# Mutations in a minibinder against a VapC family toxin

The target is a type II toxin-antitoxin system VapC family toxin from Alphaproteobacteria.

Target sequence: MLLLDTCAVIWIAHGDPIRRPASGALTEPSRPDLAIFVSPMTAWEIAMLAAKNRISLSLNPEIWFDRFCALPGVTLARMPPSVLVASCSLPGSPPADPVDRILAATARAFGYTLVTRDRRLLDYGAEGHVRAMEC

Starting binder sequence: SYEMTRRERREMQALYAGLVYLFYRSAGPGGVEAVRALIRKYLAKSSPEEREIFAEELARNYPRLFEIYEEVLREQ

The predicted pose of the binder on its target:
Amino acid sequence: MLLLDTCAVIWIAHGDPIRRPASGALTEPSRPDLAIFVSPMTAWEIAMLAAKNRISLSLNPEIWFDRFCALPGVTLARMPPSVLVASCSLPGSPPADPVDRILAATARAFGYTLVTRDRRLLDYGAEGHVRAMEC
Amino acid sequence: SYEMTRRERREMQALYAGLVYLFYRSAGPGGVEAVRALIRKYLAKSSPEEREIFAEELARNYPRLFEIYEEVLREQ
């Protein structure tokens, strides 16, 4: 089960083809289920980036995110208070950014694999505290 | 209530084609069956206009995924 970070969502949205397959295939070959998760924090990040003119959306960000979550195989990840609390006490050398911490805590709590280009999240995954793959 | 324009629908379908491709490229040999299952879900919910755009995006940008898409269509 995959959890996309905001950069992965934006990168796909800009139409650049995925060029590098994920190494260490974490999707089991015998499981036909497609499960792609997106965090509520991605809605916030996309809205902030659009407000700062760092990205351009043809839709209001709330509508855009709602439509994205409605795509087949895409699910909005839960973000209960326990995940938010856990993000403040992650083991090892977690990233400093609050959104990165919440994504890592979400992936740990629900067994997701993070899909990211963020070096800090990839480095944290290399420590073994969360499963991560580069997109 | 908000209805997406034709342009907005095109952008969303192109995004979805890329997302399905991400999953295809991330999966091992057995992952093709998961991609087929996803395409079946897509076909069950998509409009004819959405399918046309999605197919165009796959054919243009993701030809190996387009071949899988066509196989699923023939099974319908």

Nothing here is measured: every structure and every effect on binding is a model's prediction.

## Trial 1: Asn8 and Met62

The starting binder, the first template, receives asparagine in place of Glu8, which rests against target Ser58 and Leu59, and methionine in place of Tyr62, which grazes target Asp16 and Pro17. The pair is predicted to weaken binding greatly and is discarded. No reliable binding mode emerges; the shorter asparagine may fall short of the target loop, though either mutation could be responsible.

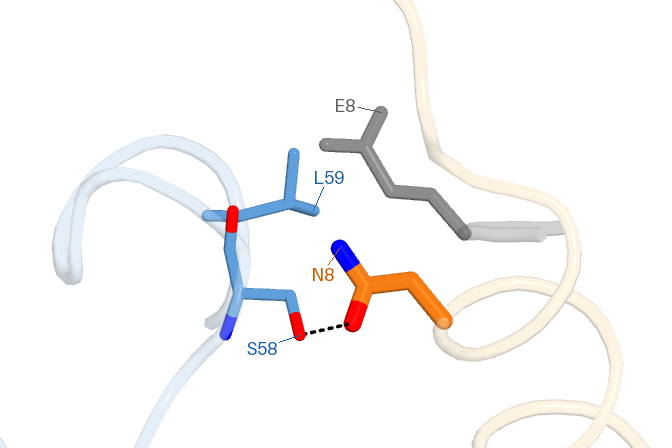
Asparagine (orange) in place of binder Glu8 (gray), with target Ser58 and Leu59 (blue). Each close-up shows one of several predicted models, with close polar atoms joined by dashes; the text goes by what most predictions agree on, which may be fewer bonds.

## Trial 2: Asp11 and His25

The first helix takes aspartate in place of Glu11, which hydrogen-bonds to target Ser58, and histidine in place of Arg25, which touches target Pro21. The pair is predicted to be tolerated, without gain, so the template stays. Asp11 loses steady contact while His25 still meets Pro21, suggesting that the hydrogen bond is dispensable.

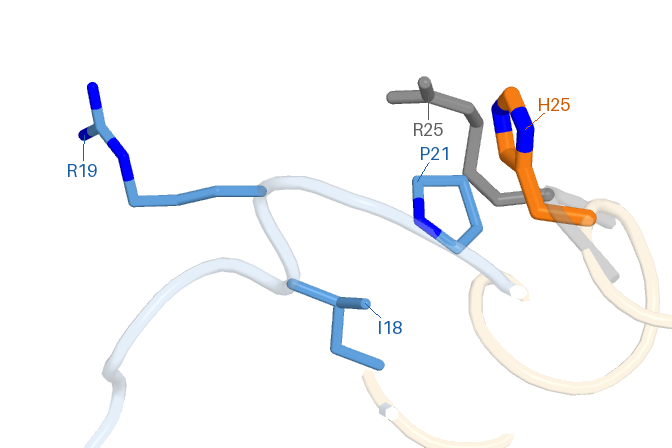
Histidine in place of binder Arg25, with target Ile18, Arg19 and Pro21.

## Trial 3: Arg4, Ile31 and Leu37

This trial puts arginine in place of Met4, which lies against target Arg67, along with isoleucine in place of Gly31 and leucine in place of Ala37, both without steady target contacts. By the model, the variant is less likely to bind, and it is dropped. Its placement is uncertain. Repulsion from Arg67 is plausible, but untested alone.

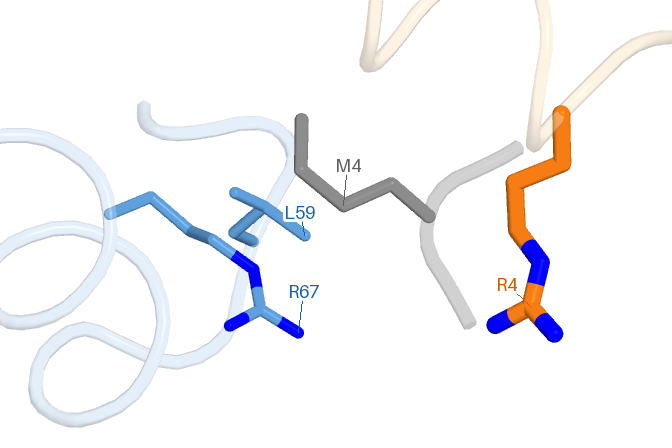
Arginine in place of binder Met4, overlaid on the template's pose, with target Leu59 and Arg67.

## Trial 4: Glu15 and Lys30

The binder receives glutamate in place of Leu15, which nestles among target Ile12, Ala13, Trp64 and Phe68, and lysine in place of Gly30, which has no steady contact. The modelled interaction gets far weaker, and the template stands. The variant cannot be placed reliably, probably because burying a carboxylate among nonpolar residues is costly, although Lys30 may contribute.

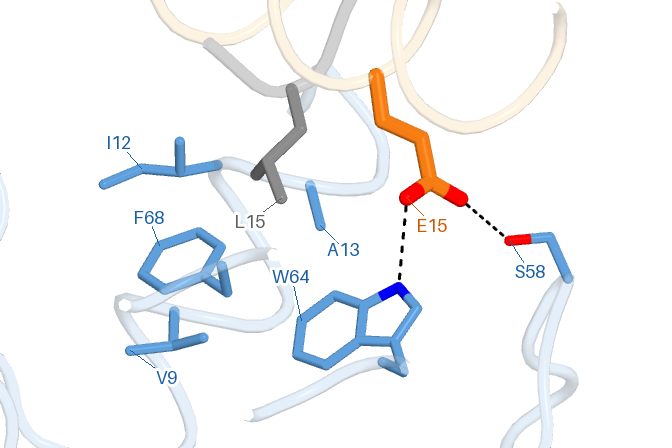
Glutamate in place of binder Leu15, with target Val9, Ile12, Ala13, Ser58, Trp64 and Phe68.

## Trial 5: Lys2 and Ser38

The mutations are lysine in place of Tyr2 and serine in place of Leu38. Tyr2 touches target Leu59 and Ile63 and hydrogen-bonds through its backbone to target Arg67; Leu38 meets target Leu34 and Pro72. The pair is predicted to destabilize the complex and is rejected. No dependable arrangement results, perhaps because both mutations remove nonpolar surface.

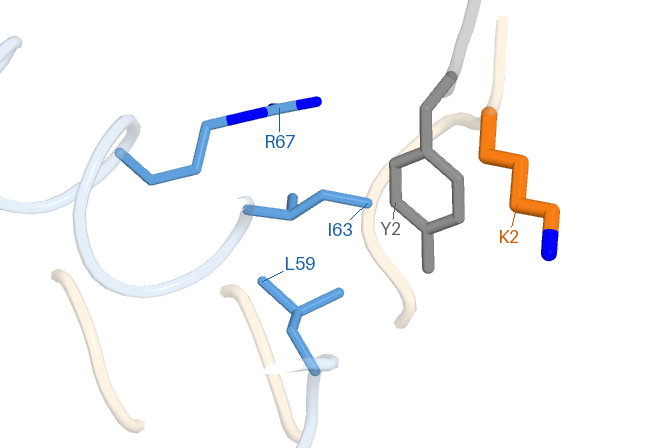
Lysine in place of binder Tyr2, with target Leu59, Ile63 and Arg67.

## Trial 6: Glu19

The first helix receives glutamate in place of Leu19, which contacts target Ile36 and Phe68. This mutation is predicted to be severely damaging, so leucine stays. The model finds no convincing fit, presumably because these hydrophobic neighbours cannot compensate a charge for losing its water.

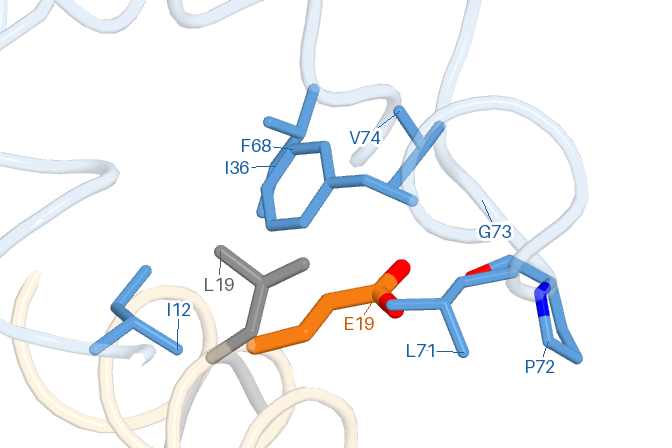
Glutamate in place of binder Leu19, with target residues including Ile12, Ile36 and Phe68.

## Trial 7: Phe16 and Leu25

Here the binder has phenylalanine in place of Tyr16 and leucine in place of Arg25. Tyr16 lies against target Leu71 and Pro72 and hydrogen-bonds to the Pro72 backbone; Arg25 touches target Pro21. The modelled interaction gets weaker, and neither mutation is kept. Phe16 retains both neighbours but lacks the hydrogen-bonding hydroxyl, while Leu25 leaves Pro21 and only brushes target Ile18. Either loss could matter.

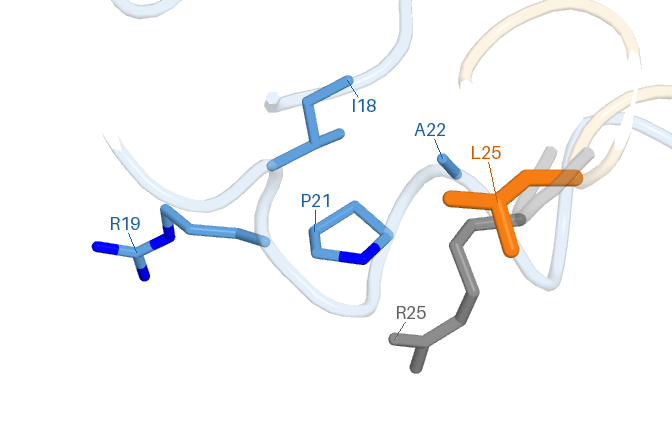
Leucine in place of binder Arg25, with target Ile18, Arg19, Pro21 and Ala22.

## Trial 8: Trp16 and Val19

This trial combines tryptophan in place of Tyr16, the partner of target Leu71 and Pro72, with valine in place of Leu19, the partner of target Ile36 and Phe68. The variant is far less likely to bind, by the model, and is set aside. Its position is unresolved. Both residues remain hydrophobic, so shape may matter: tryptophan is bulkier, and valine shorter and less suited to a helix.

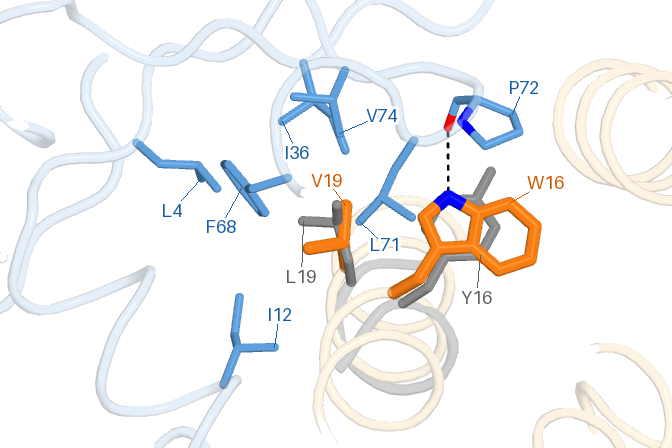
Tryptophan in place of binder Tyr16 and valine in place of Leu19, with target residues including Ile36, Phe68, Leu71 and Pro72.

## Trial 9: Ile23 and Phe42

The binder takes isoleucine in place of Phe23, which touches target Leu34 and Ile36, and phenylalanine in place of Tyr42, which touches target Pro72. The pair is predicted to strengthen binding and becomes the template. Ile23 keeps Ile36, and Phe42 keeps Pro72. Binder Leu15 and Leu19 gain target Leu71 and Ile12 respectively, while binder Tyr21 and Leu38 each lose a contact. The smaller isoleucine may let the helix settle better.

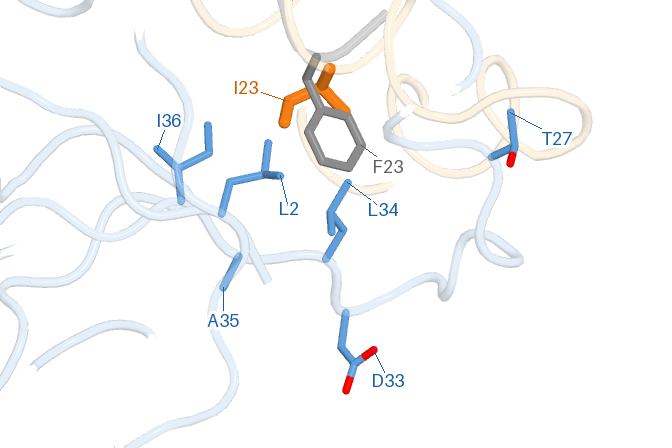
Isoleucine in place of binder Phe23, with target residues including Leu2, Leu34 and Ile36.

## Trial 10: Ala9, Tyr34 and Glu41

This trial introduces alanine in place of Arg9, tyrosine in place of Ala34 and glutamate in place of Lys41. Of the old residues, only Lys41 reaches the target, skimming Pro72. The combination is predicted to be advantageous and is carried forward. Tyr34 meets target Leu34, Glu41 sits against Pro72, and Ala9 makes no steady contact. Broader coverage by the second helix may explain the gain, though no mutation is isolated.

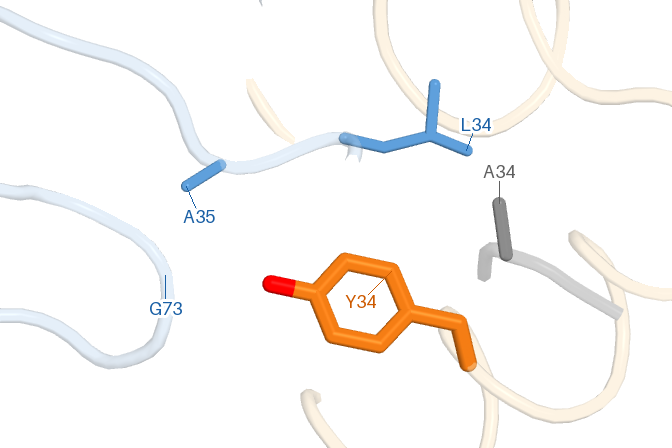
Tyrosine in place of binder Ala34, with target Leu34, Ala35 and Gly73.

## Trial 11: Pro38

The second helix receives proline in place of Leu38, which in this template contacts target Pro72. The mutation is predicted to destabilize the complex greatly and is discarded. Despite new contacts elsewhere, Pro38 has no steady partner, and binder Tyr16 loses its hydrogen bond to Pro72. Proline, lacking a backbone amide hydrogen, probably distorts the helix.

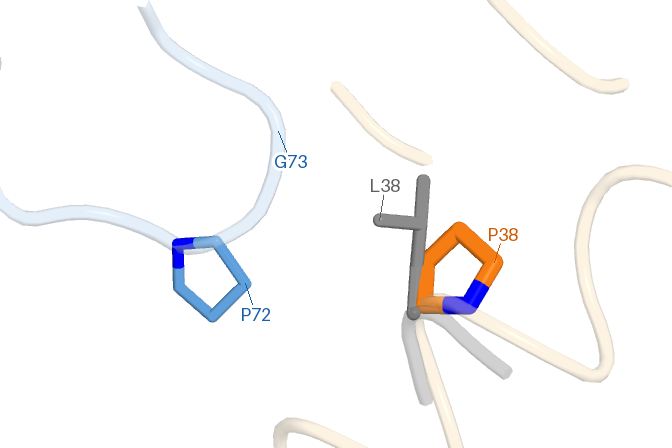
Proline in place of binder Leu38, with target Pro72 and Gly73.

## Trial 12: Met27 and Asp41

The mutations are methionine in place of Ala27, which grazes target Leu34, and aspartate in place of Glu41, which touches target Pro72. The modelled interaction gets much weaker, leaving the template unchanged. Met27 reaches target Pro29 and Leu34, and Asp41 keeps Pro72, so the contacts do not explain the result.

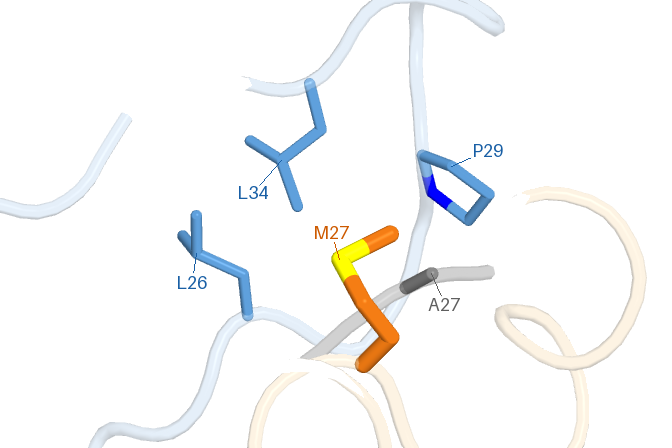
Methionine in place of binder Ala27, with target Leu26, Pro29 and Leu34.

## Trial 13: Thr8

The binder has threonine in place of Glu8, which now lies along target Leu57 and Ser58 and hydrogen-bonds to the backbone of Ser58 and Leu59. This is predicted to weaken binding, so glutamate stays. Thr8 hydrogen-bonds to Ser58 and touches Leu59, but loses the backbone bonds. Like asparagine earlier, it probably lacks the reach and charge to engage the loop's amides.

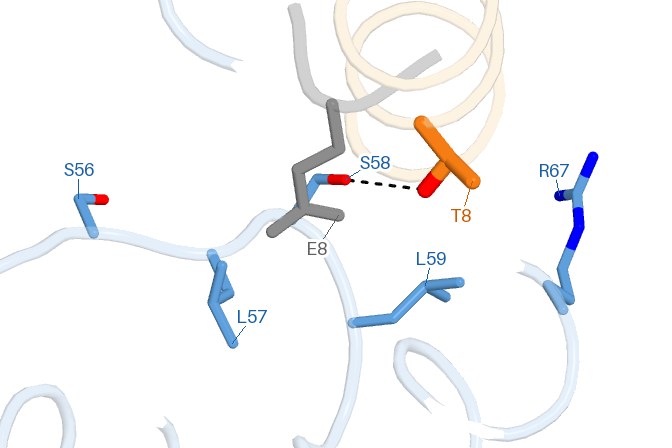
Threonine in place of binder Glu8, with target Ser56, Leu57, Ser58, Leu59 and Arg67.

## Trial 14: Ala15, Gln25 and Ala41

This trial puts alanine in place of Leu15, glutamine in place of Arg25 and alanine in place of Glu41. Leu15 contacts target Val9, Ile12, Ala13, Trp64 and Phe68; Arg25 sits near the like-charged target Arg20; Glu41 touches target Pro72. By the model, the variant is less likely to bind, and it is dropped. Ala15 keeps only Ile12 and Ala13, and binder Leu19 loses Phe68. Gln25 makes glancing contacts, and Ala41 retains Pro72. An underfilled hydrophobic patch is the likeliest cause.

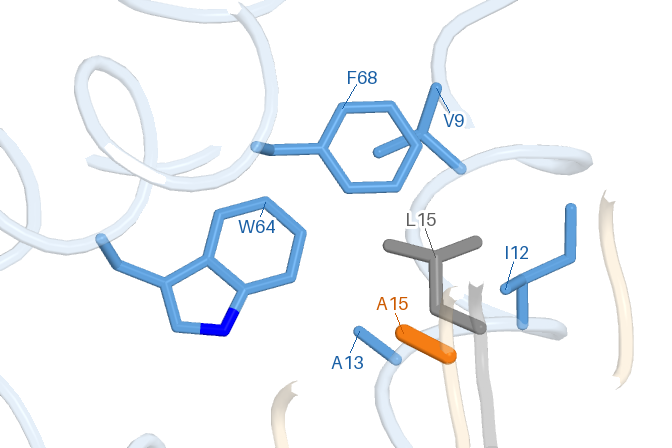
Alanine in place of binder Leu15, with target Val9, Ile12, Ala13, Trp64 and Phe68.

## Trial 15: Glu25 and Arg34

The binder receives glutamate in place of Arg25, near target Arg20, and arginine in place of Tyr34, which rests on target Leu34. The pair is predicted to stabilize the complex and becomes the template. Glu25 touches target Pro21, Arg34 hydrogen-bonds to the Leu34 backbone, and new hydrogen bonds appear at target Ser30 and Gly15. Relief of repulsion may help, although earlier variants with neutral residues at position 25 brought no gain, and Arg34 may matter as much.

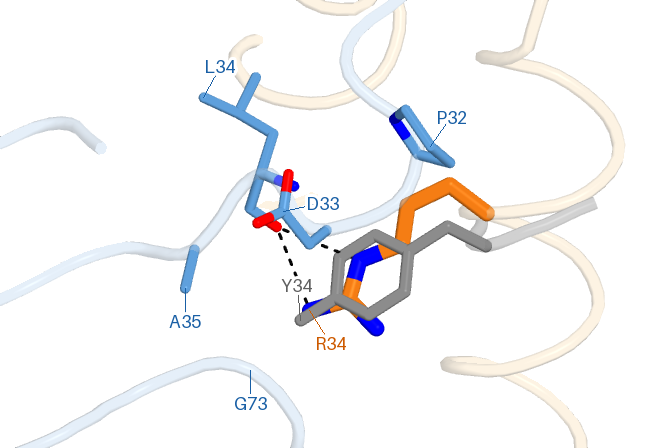
Arginine in place of binder Tyr34, with target Pro32, Asp33, Leu34, Ala35 and Gly73.

## Trial 16: Tyr42

This trial puts tyrosine in place of Phe42, which only skims target Pro72. The modelled interaction gets stronger, and the mutation is kept. Tyr42 is equally peripheral, and a distant backbone hydrogen bond appears between binder Ser1 and target Asn60, so local contacts offer no explanation. The reversion hints that Ile23 drove the gain in trial 9.

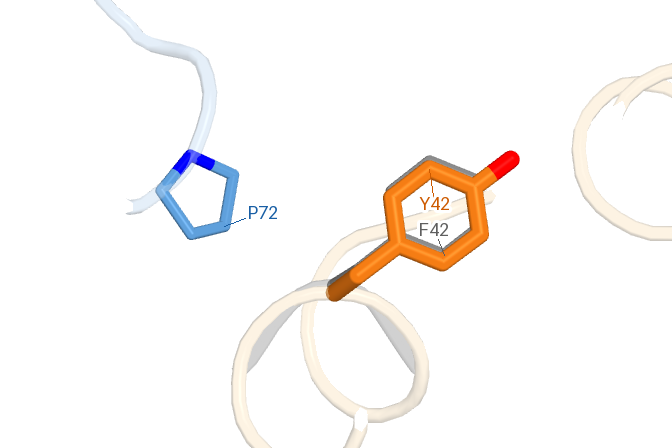
Tyrosine in place of binder Phe42, with target Pro72.

## Trial 17: Gln19

The binder takes glutamine in place of Leu19, which now contacts target Leu4, Ile36 and Phe68. The mutation is predicted to be highly damaging and is rejected. Gln19 keeps Leu4 and Ile36 but loses Phe68, and backbone hydrogen bonds to target Asn60 and Arg31 disappear. Taken with the glutamate result, this suggests that the site disfavors polarity even without charge.

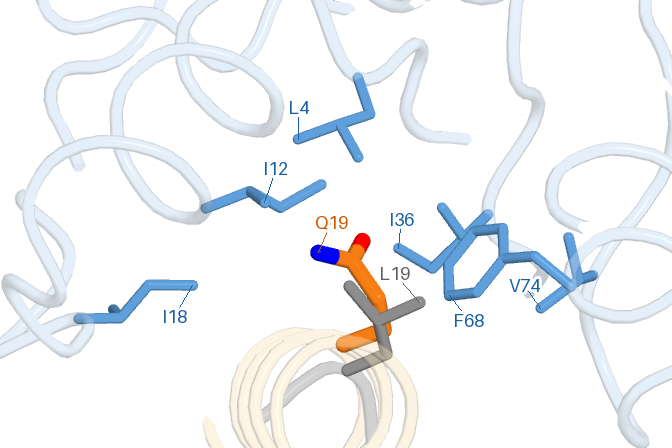
Glutamine in place of binder Leu19, with target Leu4, Ile12, Ile18, Ile36, Phe68 and Val74.

## The final design

The best design is that of trial 16, which differs from the start by Ala9, Ile23, Glu25, Arg34 and Glu41. By the model, it is far more likely to bind, and its interface is predicted with confidence.

Final binder sequence: SYEMTRREAREMQALYAGLVYLIYESAGPGGVERVRALIREYLAKSSPEEREIFAEELARNYPRLFEIYEEVLREQ

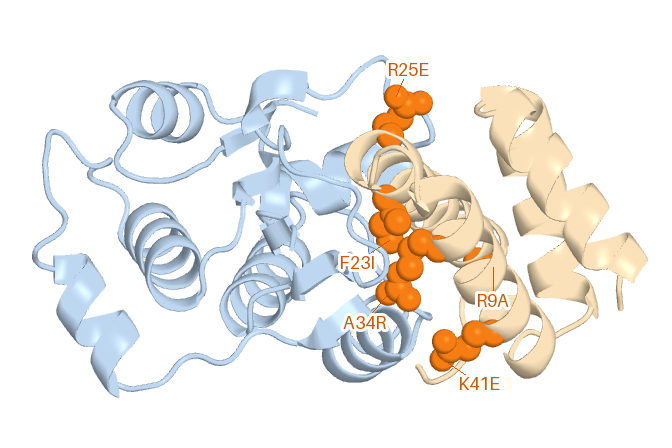
The final complex, with the target pale blue, the binder pale orange and side chains that differ from the start as orange spheres.

## What the target wants from a binder

The predictions favor a helix that lays nonpolar side chains across target Ile12, Ile36, Trp64, Phe68 and Leu71. Binder Leu15 and Leu19 are central, flanked by the unmutated Met12 and by Ile23. The evidence is firmest for leucine at position 19.

Around this core, the predictions favor hydrogen bonds to the target's backbone: binder Glu8 to Ser58 and Leu59, and, less certainly, Tyr16 to Pro72 and Arg34 to Leu34. They also favor tyrosine at binder position 42 and, tentatively, glutamate at 25 near target Arg20 and at 41 beside Pro72.

They argue against polar or undersized residues at binder positions 15 and 19, a short side chain at 8, and proline at 38. Positive charge near target Arg67 and added bulk at binder position 27 are also suspect, though neither is tested alone.